# Designing a minibinder against nucleoside 2-deoxyribosyltransferase, mutant by mutant

The target is nucleoside 2-deoxyribosyltransferase from Actinomycetes.

Target sequence: MADRVRIFLAAPFVQFLVGDRVTDQWRHRLTALRERLLAGGAAVFNAHHNEGWGEFGLPPEQCVPSDFRGVVACDAVCAYAGDPVSAGVAVELGWASMLRKPIVLAADARTRLTPMIEGLGAVTRVETMRLADGLDDGAIEEMATTALRLAAEARTWAPPLWPGARLDAPLGYAALENDASELLFGEIPA

Starting binder sequence: GVQQRILDIADDLINNLAKDDPLLQAMLNILYHRTKKAFEDGKAGSDEEARELAAALAEEVKREAVDNFPDDAETIEAGFRLFRLRI

Predicted structure:
């Protein structure tokens, strides 16, 4: 039995609410992205779907562990950043990059990405898409096909790291001097 | 009625069976709320229909959860089996 690739769908939640419900427009757009990923054979983690598009909310002690476990279990992250960039999405991108998960990151052309997000390609595989017309049908198709490809590729990596990962790359501080390690982390254990 | 008893079973599992398992708590809480919404929308017209609807929703939520969390499948399936047996 073939194992499905697992994709974590990250998108803003709070910024799409009117009252306590995700708007019909954003529900339709994100549902279309989810369905396209499912049609490509993936299992999809999607907090909006899980939580009824705002009909209820999981308490933090349930949603944070489940979202974290979703990122741990996934083969790739498929993300729409929001404008401004959603804090929830930023947290999930941080988890994904630490775990070296490949990321499809879609952002509207005018959205300011902070340096912490712009630099994610230095620590994991990131495919960034700047959207001229927002999350339209063409953007959804490109995001989904890219995420499906990256998820499949990630399963072939050995060890479970993107081959281009720079885990041994200097952290910037290492370019200072030979003694800089003590300044960054205190004394080096014997 | 039966609808309320079904919701009480889910709530009991969330708070007792799953009290130290946040992932299972989250999955059962999704089941609770989807089932509650379906009952509030009048989608079950009898006690038998309420049990059938809850069982169908439980299977759907369980399958999605196992697909997303294959390493936790045994625990997830056990919790949802208890729900199915008690309703």
């Amino acid at each position: 039995m073939a194992d499905r690739v697992r994709i974590f769908l990250a998108a803003p939640f709070v910024q799409f609410l009117v009252g306590d419900r995700v708007t019909d427009q954003w529900r339709h757009r994100l549902t279309a992205l989810r369905e396209r990923l499912l049609a490509g054979g993936a299992a999809v983690f999607n907090a909006h779907h899980n939580e009824g598009w705002g009909e209820f909310g999981l308490p933090p002690e349930q949603c944070v562990p489940s979202d974290f476990r979703g990122v741990v279990a996934c083969d790739a992250v498929c993300a729409y950043a929001g404008d401004p960039v959603s804090a929830g999405v930023a947290v999930e991108l941080g988890w994904a990059s630490m775990l070296r998960k490949p990321i499809v990151l879609a952002a509207d052309a005018r959205t300011r990405l902070t340096p912490m997000i712009e630099g994610l390609g230095a620590v994991t595989r990131v495919e960034t898409m700047r959207l001229a017309d927002g999350l339209d049908d063409g953007a959804i198709e490109e995001m989904a096909t890219t995420a499906l490809r990256l998820a499949a590729e990630a399963r072939t990596w050995a060890p479970p790291l993107w081959p281009g990962a720079r885990l041994d790359a200097p952290l910037g501080y290492a370019a200072l001097e030979n003694d800089a390690s003590e300044l960054l982390f205190g004394e080096i254990p014997a | 009625g039966v609808q309320q008893r079904i919701l009480d079973i889910a709530d009991d599992l969330i708070n007792n069976l799953a009290k130290d398992d946040p992932l299972l708590q989250a999955m059962l809480n999704i089941l609770y709320h989807r089932t509650k919404k379906a009952f509030e929308d009048g989608k079950a017209g009898s006690d038998e229909e309420a049990r059938e609807l809850a069982a169908a929703l439980a299977e759907e939520v369980k399958r999605e959860a196992v697909d997303n969390f294959p390493d936790d499948a045994e625990t997830i399936e056990a919790g949802f089996r208890l729900f199915r047996l008690r309703i």

Every structure and every binding effect described here is computed, not measured at the bench.

## 1. Asparagine 68 to phenylalanine

Problem: Binder Asn68 lies on helix 3, where its side chain hydrogen-bonds to the backbone of the target's Val44 and Phe45 and rests against Phe45. What happens when this small polar group becomes a large aromatic ring?

Solution: The mutant outperforms the starting design in silico and becomes the new parent. Phe68 gives up the hydrogen bonds but reaches much more of the target: Arg6, Ile7, Ala43, Val44, Phe45, Gly70, Ala73 and Cys74. Next to it, binder Phe69 gains contact with target Ala73, while binder Pro70 loses most of its contact with Arg6. As this is the only mutation, the gain belongs to it, probably because a mostly apolar pocket suits an apolar ring.

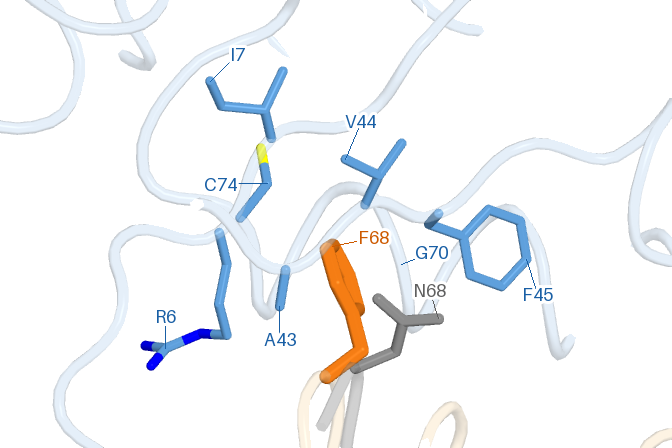
Close-up of asparagine 68 to phenylalanine, with the old side chain in gray, the new one in orange and target residues Arg6, Ile7, Ala43, Val44, Phe45, Gly70 and Cys74 in blue. Each close-up shows one of several predicted models, with close polar atoms joined by dashes; the text follows the consensus of the predictions, so the two can differ.

## 2. Alanine 26 and isoleucine 30 to glycine, arginine 34 to tyrosine, glutamate 64 to glutamine

Problem: Three of these residues line helix 2 of the binder. Ala26 touches target Gln62, Ile30 covers Asn50 and Leu58, and Arg34 hydrogen-bonds to His49. On helix 3, Glu64 forms a salt bridge with the target's Arg34 and a hydrogen bond to His49. Can the interface absorb all four mutations?

Solution: The combination is predicted to be strongly damaging, so the parent stays. The model no longer places the binder reliably, which leaves no new contacts to interpret. Together the mutations remove apolar surface and a negative charge that faces a target arginine, a plausible cause, though the trial cannot say which loss matters most.

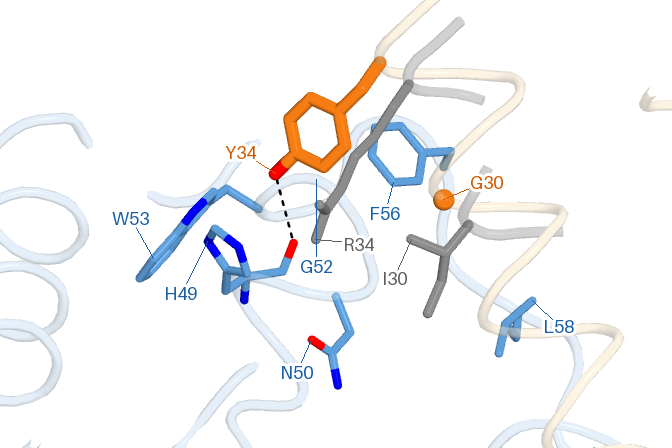
Close-up of arginine 34 to tyrosine and isoleucine 30 to glycine, with target residues His49, Asn50, Gly52, Trp53, Phe56 and Leu58.

## 3. Histidine 33 to lysine, glutamate 64 to aspartate, proline 70 to aspartate

Problem: Binder His33, on helix 2, rests against target Phe56. Glu64 pairs with target Arg34 and His49, and Pro70, in a loop, has only marginal contact with target Arg6. Does it help to add a positive charge, shorten one acid and introduce another?

Solution: Predicted affinity is lower, and the parent is kept. Two of the mutations look good locally: Lys33 still touches Phe56 and adds a hydrogen bond to the backbone of Gly57, and Asp70 forms a salt bridge with Arg6 while touching Ala2. Asp64, however, keeps only slight contact with Arg34 and His49. Aspartate has the same charge as glutamate but a shorter side chain, so lost reach may explain the result.

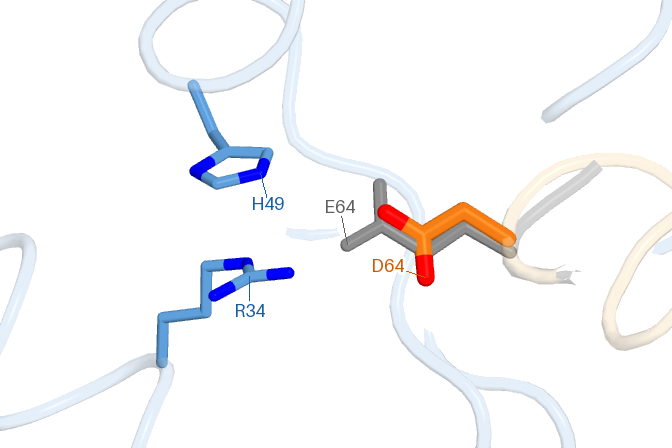
Close-up of glutamate 64 to aspartate, with target residues Arg34 and His49.

## 4. Isoleucine 30 to alanine, arginine 34 to methionine, aspartate 67 to leucine

Problem: Binder Ile30 covers target Asn50 and Leu58, Arg34 hydrogen-bonds to His49, and Asp67, on helix 3, forms a salt bridge with target Arg4. Can smaller or uncharged side chains take over these jobs?

Solution: This mutant underperforms the parent in silico by a wide margin and is dropped. Its predicted placement is too uncertain for any new contact to be trusted. One likely factor is that leucine cannot offer target Arg4 the negative charge that aspartate does, but the three mutations are not separated here.

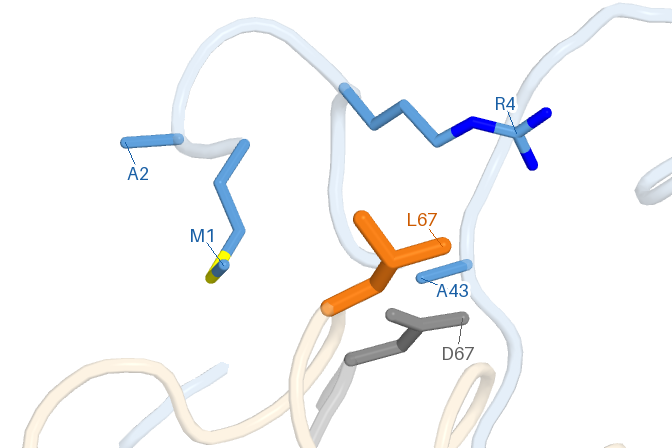
Close-up of aspartate 67 to leucine, with target residues Met1, Ala2, Arg4 and Ala43.

## 5. Isoleucine 14 to valine, lysine 37 to arginine, aspartate 67 to glutamate, phenylalanine 68 to aspartate

Problem: Three of these mutations are conservative. Ile14, on helix 1, only grazes target Gln62; Lys37, on helix 2, touches Glu55; and Asp67 pairs with Arg4. The fourth puts a negative charge where Phe68 fills its pocket. Does the set hold together?

Solution: It is expected to reduce affinity severely, and the parent remains in place. Once more the model finds no dependable arrangement of the two chains. The natural suspect is Asp68, since a charged group is poorly suited to surroundings that include Ile7, Ala43, Val44 and Phe45, although the trial does not isolate it.

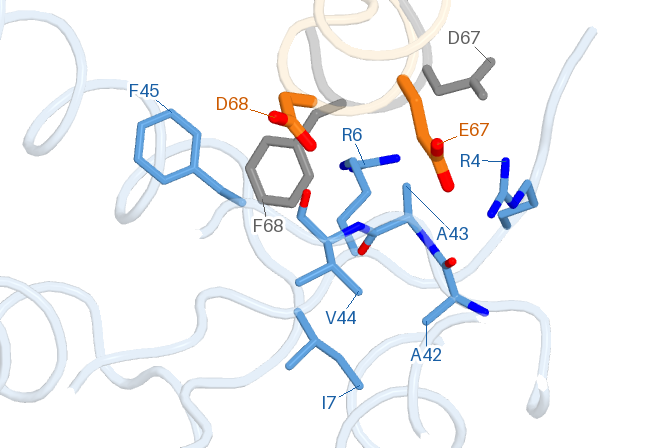
Close-up of phenylalanine 68 to aspartate and aspartate 67 to glutamate, laid onto the earlier design's pose, with target residues Arg4, Arg6, Ile7, Ala42, Ala43, Val44 and Phe45.

## 6. Isoleucine 14 to leucine, leucine 23 to valine, phenylalanine 68 to leucine, phenylalanine 69 to asparagine

Problem: Leu23, on helix 2 of the binder, touches target Ser66. Phe68 occupies its pocket, and Phe69, in the loop that follows, lies against target Phe45, Arg69, Gly70 and Ala73. Ile14 is at the edge. Does the site need both aromatic rings?

Solution: The four mutations together are predicted to weaken binding greatly, so none is carried forward. The complex is not placed with confidence, and its contacts cannot be compared. Leu68 is still apolar but smaller and not aromatic, while Asn69 swaps a ring for a polar group; losing both rings at once may be what costs the design.

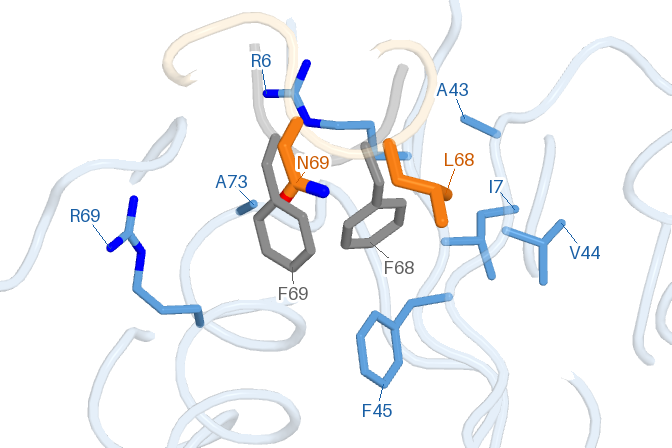
Close-up of phenylalanine 68 to leucine and phenylalanine 69 to asparagine, with target residues Ile7, Ala43, Val44, Phe45, Arg6, Arg69 and Ala73.

## 7. Arginine 34 to leucine, lysine 37 to asparagine, phenylalanine 69 to isoleucine

Problem: On helix 2, binder Arg34 hydrogen-bonds to target His49 and Lys37 touches Glu55. Phe69 spans target Phe45, Arg69, Gly70 and Ala73. What if the first loses its charge, the second its length and the third its ring?

Solution: Predicted affinity is lower, and the parent stands. Leu34 turns to target Phe56 and makes no contact with His49. Asn37 does gain a hydrogen bond to Glu55, but Ile69 keeps only Arg69 and Ala73. A plausible reading is that the smaller, non-aromatic side chain covers too little surface, with the loss at His49 adding to the cost.

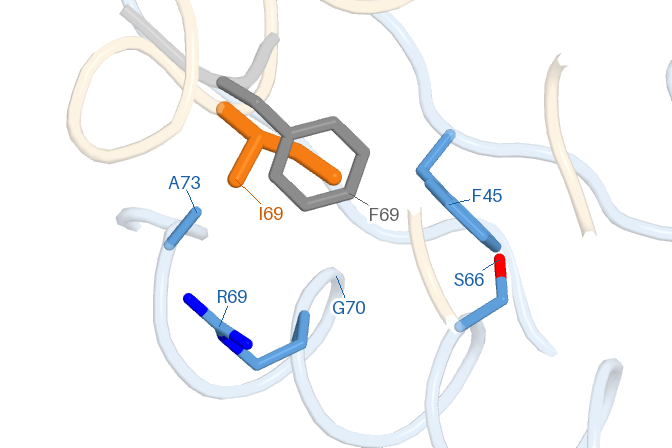
Close-up of phenylalanine 69 to isoleucine, with target residues Phe45, Ser66, Arg69, Gly70 and Ala73.

## 8. Isoleucine 14 to valine, leucine 17 to tyrosine, glutamate 59 to glutamine

Problem: These residues sit away from the main contacts. Ile14 grazes target Gln62, while Leu17, on helix 1, and Glu59, on helix 3, have no steady contact with the target. Can mutations here matter at all?

Solution: The trio is predicted to be advantageous, and all three mutations pass into the new parent. The contacts do not explain why: Val14 still only grazes Gln62, and Tyr17 and Gln59 remain clear of the target. An effect within the binder itself is possible, but nothing here demonstrates it.

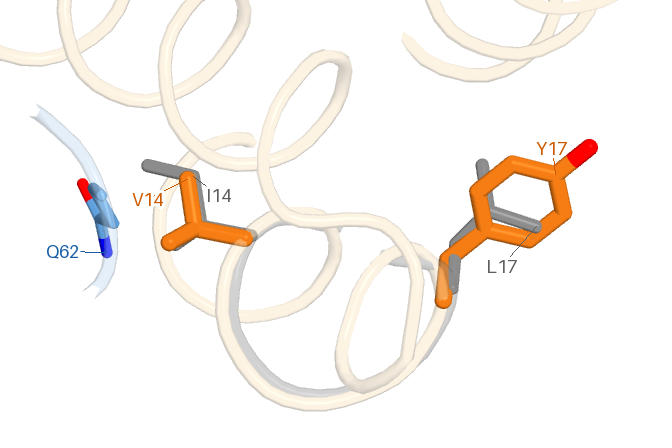
Close-up of isoleucine 14 to valine and leucine 17 to tyrosine, with target residue Gln62.

## 9. Arginine 51 to valine, phenylalanine 68 to asparagine, proline 70 to glycine

Problem: This mutant puts the original asparagine back at position 68. It also alters Arg51, a helix 3 residue with no steady target contact, and Pro70, which grazes target Arg6. Is the phenylalanine still worth having in the new parent?

Solution: The mutant underperforms in silico, and the parent is unchanged. Asn68 recovers a hydrogen bond to the backbone of Val44 and touches Phe45, but the wide contact with the rest of the pocket is gone, as is binder Phe69's contact with Ala73. The other two positions show no change in contacts. This agrees with the first trial, where the ring alone gave the advantage.

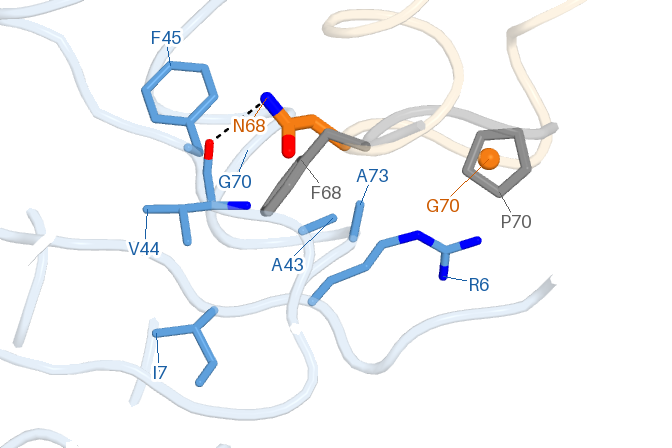
Close-up of phenylalanine 68 to asparagine and proline 70 to glycine, with target residues Arg6, Ile7, Ala43, Val44, Phe45, Gly70 and Ala73.

## 10. Phenylalanine 68 to asparagine, proline 70 to glutamate, glutamate 74 to proline, glutamate 77 to arginine

Problem: Asparagine returns to position 68, this time beside a new acid at position 70 that could pair with target Arg6. Glu74 and Glu77, on helix 4 of the binder, have no steady target contact. Can a new salt bridge make up for the lost ring?

Solution: Binding is predicted to be far weaker, and the parent is retained. Glu70 does form the salt bridge with Arg6, but it also lies near target Asp3, which has the same charge. Asn68 hydrogen-bonds to the backbone of Val44 and Phe45 and loses the broad apolar contact. Proline is a poor fit within a helix, so Pro74 may add damage that the contacts do not show.

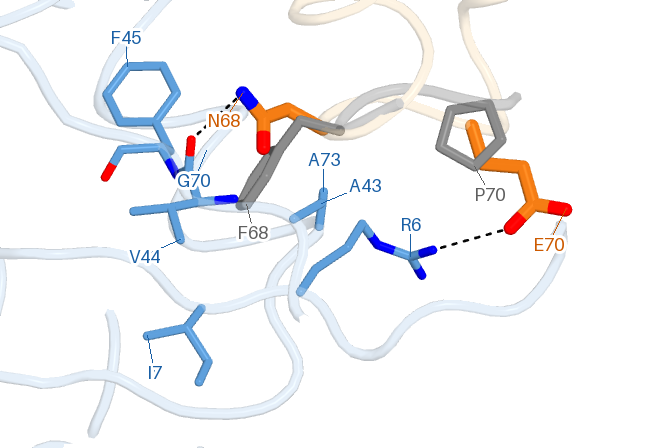
Close-up of phenylalanine 68 to asparagine and proline 70 to glutamate, with target residues Arg6, Ile7, Ala43, Val44, Phe45, Gly70 and Ala73.

## 11. Glutamate 64 to leucine

Problem: Binder Glu64 forms a salt bridge with target Arg34 and a hydrogen bond to His49. Changed on its own, can it be replaced by an apolar side chain of similar size?

Solution: The mutation is predicted to be highly damaging, and the parent keeps its glutamate. Leu64 has only faint contact with target Arg34, His49 and Asn50. With no other mutation present, the drop can be assigned to this one. Leucine can neither balance the arginine's charge nor hydrogen-bond through its side chain, which probably makes it a poor partner for these polar neighbors.

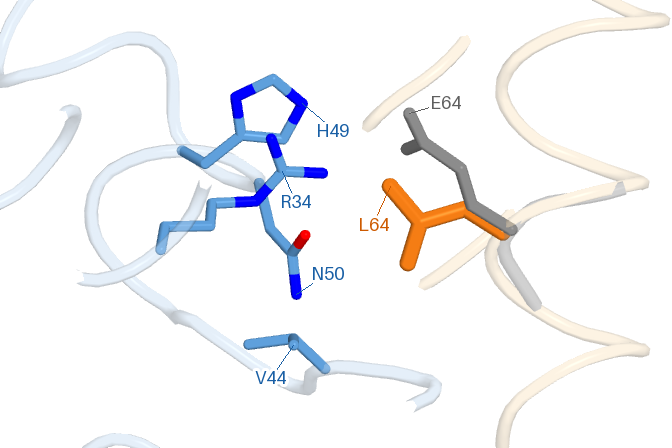
Close-up of glutamate 64 to leucine, with target residues Arg34, Val44, His49 and Asn50.

## 12. Valine 14 to leucine, asparagine 29 to valine, lysine 37 to arginine

Problem: Binder Asn29, in the middle of helix 2, hydrogen-bonds to target Gln62 and touches Leu58. Lys37 touches Glu55, and Val14 grazes Gln62. Would a more apolar residue 29 and a different positive charge at 37 serve better?

Solution: The mutant is expected to reduce affinity sharply, so the parent holds. Val29 still touches Leu58 but loses Gln62. Arg37 gains a salt bridge with Glu55, yet sits close to target Arg21, another positive charge. Nearby, binder Ala26 shifts from Gln62 to Leu58, and Ile30 loses Leu58. The missing hydrogen bond to Gln62 is a reasonable suspect, but not an isolated one.

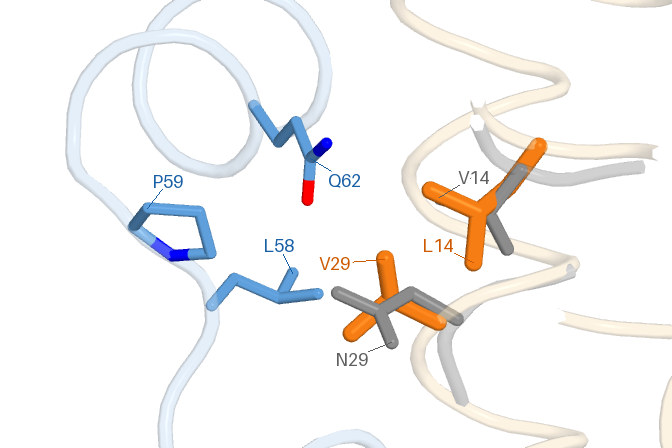
Close-up of asparagine 29 to valine and valine 14 to leucine, with target residues Leu58, Pro59 and Gln62.

## 13. Glutamate 64 to proline

Problem: Position 64 is tested alone again, now with a residue that has no charge and tends to disrupt helices. What becomes of the contacts with target Arg34 and His49?

Solution: Predicted affinity is lower, though the drop is smaller than with leucine, and the parent stays. Pro64 has no steady target contact. The effect spreads to helix 2, where binder Arg34 loses its hydrogen bond to the His49 side chain and Lys37 loses Glu55. Losing the negative charge opposite target Arg34 probably contributes; why proline fares better than leucine is not clear from the contacts.

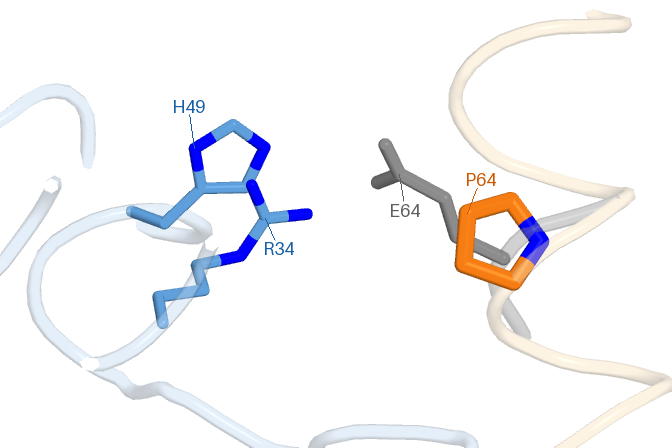
Close-up of glutamate 64 to proline, with target residues Arg34 and His49.

## 14. Leucine 23 to phenylalanine, alanine 26 to glutamine, isoleucine 30 to phenylalanine, glutamate 64 to glutamine

Problem: Three mutations enlarge side chains along helix 2 of the binder, where Leu23 touches target Ser66 and Arg69, Ala26 touches Gln62, and Ile30 covers Asn50 and Leu58. The fourth removes the charge of Glu64. Does more bulk bring more binding?

Solution: The mutant falls far below the parent in silico and is set aside. There are gains: Phe30 reaches His49, Asn50 and Phe56, Gln26 hydrogen-bonds to Ser66, and binder Asp21 pairs with Arg69. Against them, Gln64 barely reaches Arg34 and His49, and binder Asn29 loses its hydrogen bond to Gln62. The bulkier side chains may shift the helix out of register with its polar partners.

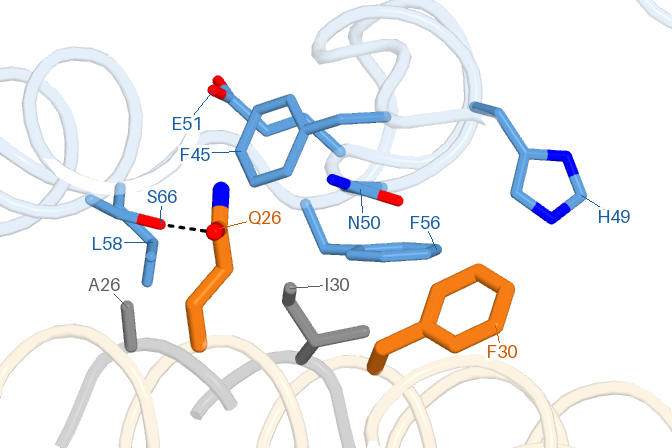
Close-up of alanine 26 to glutamine and isoleucine 30 to phenylalanine, with target residues Phe45, His49, Asn50, Glu51, Phe56, Leu58 and Ser66.

## 15. Asparagine 29 to arginine, arginine 34 to glutamate, phenylalanine 68 to serine

Problem: Binder Asn29 hydrogen-bonds to target Gln62, Arg34 hydrogen-bonds to the side chain and backbone of His49, and Phe68 fills its pocket. Can the site accept a larger charged group, a reversed charge and a small polar residue in their places?

Solution: Together they are predicted to be severely damaging, and the parent is left as it was. The model gives no trustworthy placement, so no replacement contacts can be described. Serine is small and polar, and it likely leaves much of the apolar pocket uncovered, but the other two mutations may share the blame.

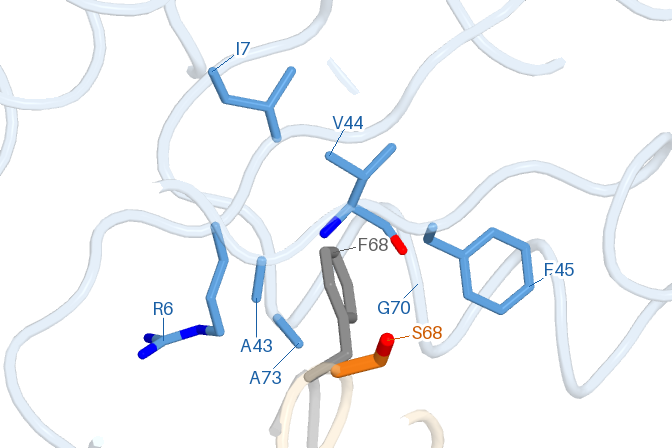
Close-up of phenylalanine 68 to serine, laid onto the earlier design's pose, with target residues Arg6, Ile7, Ala43, Val44, Phe45, Gly70 and Ala73.

## 16. Glutamine 3 to arginine, glutamine 4 to glutamate, arginine 34 to lysine, aspartate 67 to glutamate

Problem: Gln3 and Gln4, on helix 1 of the binder, have no steady target contact. The other two mutations keep the charge and change the side chain: Arg34 works against target His49, and Asp67 pairs with target Arg4. Do such gentle changes make a difference?

Solution: The set is predicted to strengthen binding, and all four mutations enter the new parent. Lys34 keeps a hydrogen bond to the backbone of His49 and now touches Phe56. Glu67 keeps its salt bridge with Arg4 and adds contact with Arg4 and Ala43, perhaps because its side chain is longer. Positions 3 and 4 still have no steady contact, and the gain cannot be divided among the four.

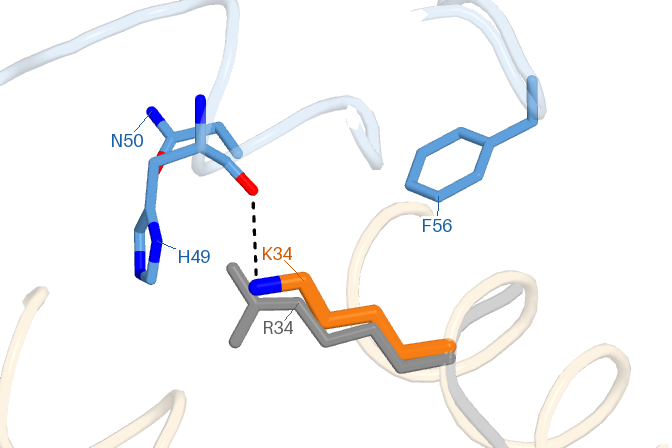
Close-up of arginine 34 to lysine, with target residues His49, Asn50 and Phe56.

## 17. Glutamine 25 to leucine, isoleucine 30 to valine, lysine 34 to tyrosine, phenylalanine 68 to tyrosine

Problem: Binder Gln25 touches target Gln62, Ile30 covers Asn50 and Leu58, and Lys34 serves His49 and Phe56. At position 68, tyrosine keeps the ring and adds a hydroxyl. Is there room for further refinement?

Solution: Predicted affinity is much lower, and the parent is kept. Tyr68 holds every pocket contact and adds a hydrogen bond to the backbone of Gly70, and Tyr34 still engages His49 and Phe56. The losses lie along helix 2: Val30 no longer reaches Leu58, Leu23 loses Ser66, Ala26 loses Gln62, and Asn29 loses its hydrogen bond to Gln62. The smaller valine may contribute, but the contacts do not settle which mutation is at fault.

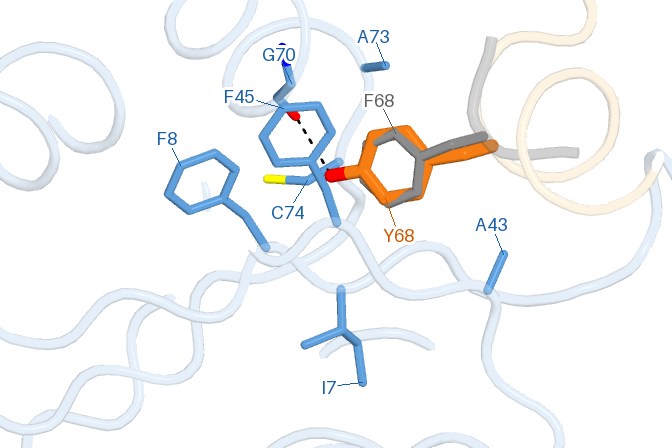
Close-up of phenylalanine 68 to tyrosine, with target residues Ile7, Phe8, Ala43, Phe45, Gly70, Ala73 and Cys74.

## The best design overall

The best design is the mutant from trial 16. It carries eight mutations relative to the start: glutamine 3 to arginine, glutamine 4 to glutamate, isoleucine 14 to valine, leucine 17 to tyrosine, arginine 34 to lysine, glutamate 59 to glutamine, aspartate 67 to glutamate and asparagine 68 to phenylalanine. Its predicted affinity is far higher than that of the starting design.

Final binder sequence: GVRERILDIADDLVNNYAKDDPLLQAMLNILYHKTKKAFEDGKAGSDEEARELAAALAQEVKREAVEFFPDDAETIEAGFRLFRLRI

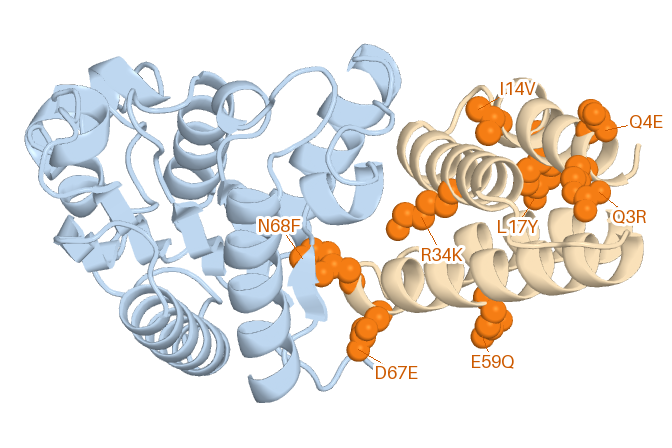
The whole final complex, with the target in pale blue, the binder in pale orange and the side chains that differ from the start shown as orange spheres.

## What this target wants from a binder

The predictions favor a large aromatic side chain at binder position 68, set into the pocket around target Ile7, Ala43, Val44, Phe45 and Ala73. Phenylalanine is the clearest single gain. Asparagine, aspartate, leucine and serine all appear in mutants that do worse, and tyrosine remains unresolved because it was tried only in company. Phenylalanine also looks best at position 69, though its replacements were never tested alone.

Position 64 calls for glutamate, facing target Arg34 and His49. Leucine and proline each lower the prediction on their own, and aspartate and glutamine appear only in weaker combinations. At position 67 an acid suits target Arg4, and glutamate is part of the best design.

Along helix 2, the predictions favor asparagine at 29 for Gln62, isoleucine at 30 for Asn50 and Leu58, and a positively charged residue at 34 near His49. Lysine at 37, by Glu55, is the safer choice, since arginine there appears only in failed combinations. These helix 2 lessons are tentative, because every test bundled several mutations.

What to avoid is polar or charged groups in the position 68 pocket, loss of the acid at 64, and several simultaneous changes along helix 2. A new contact is not enough by itself: mutants with an added salt bridge or hydrogen bond still fall behind when other contacts are lost. Finally, mutations away from the interface can accompany a predicted gain, even when the contacts offer no reason for it.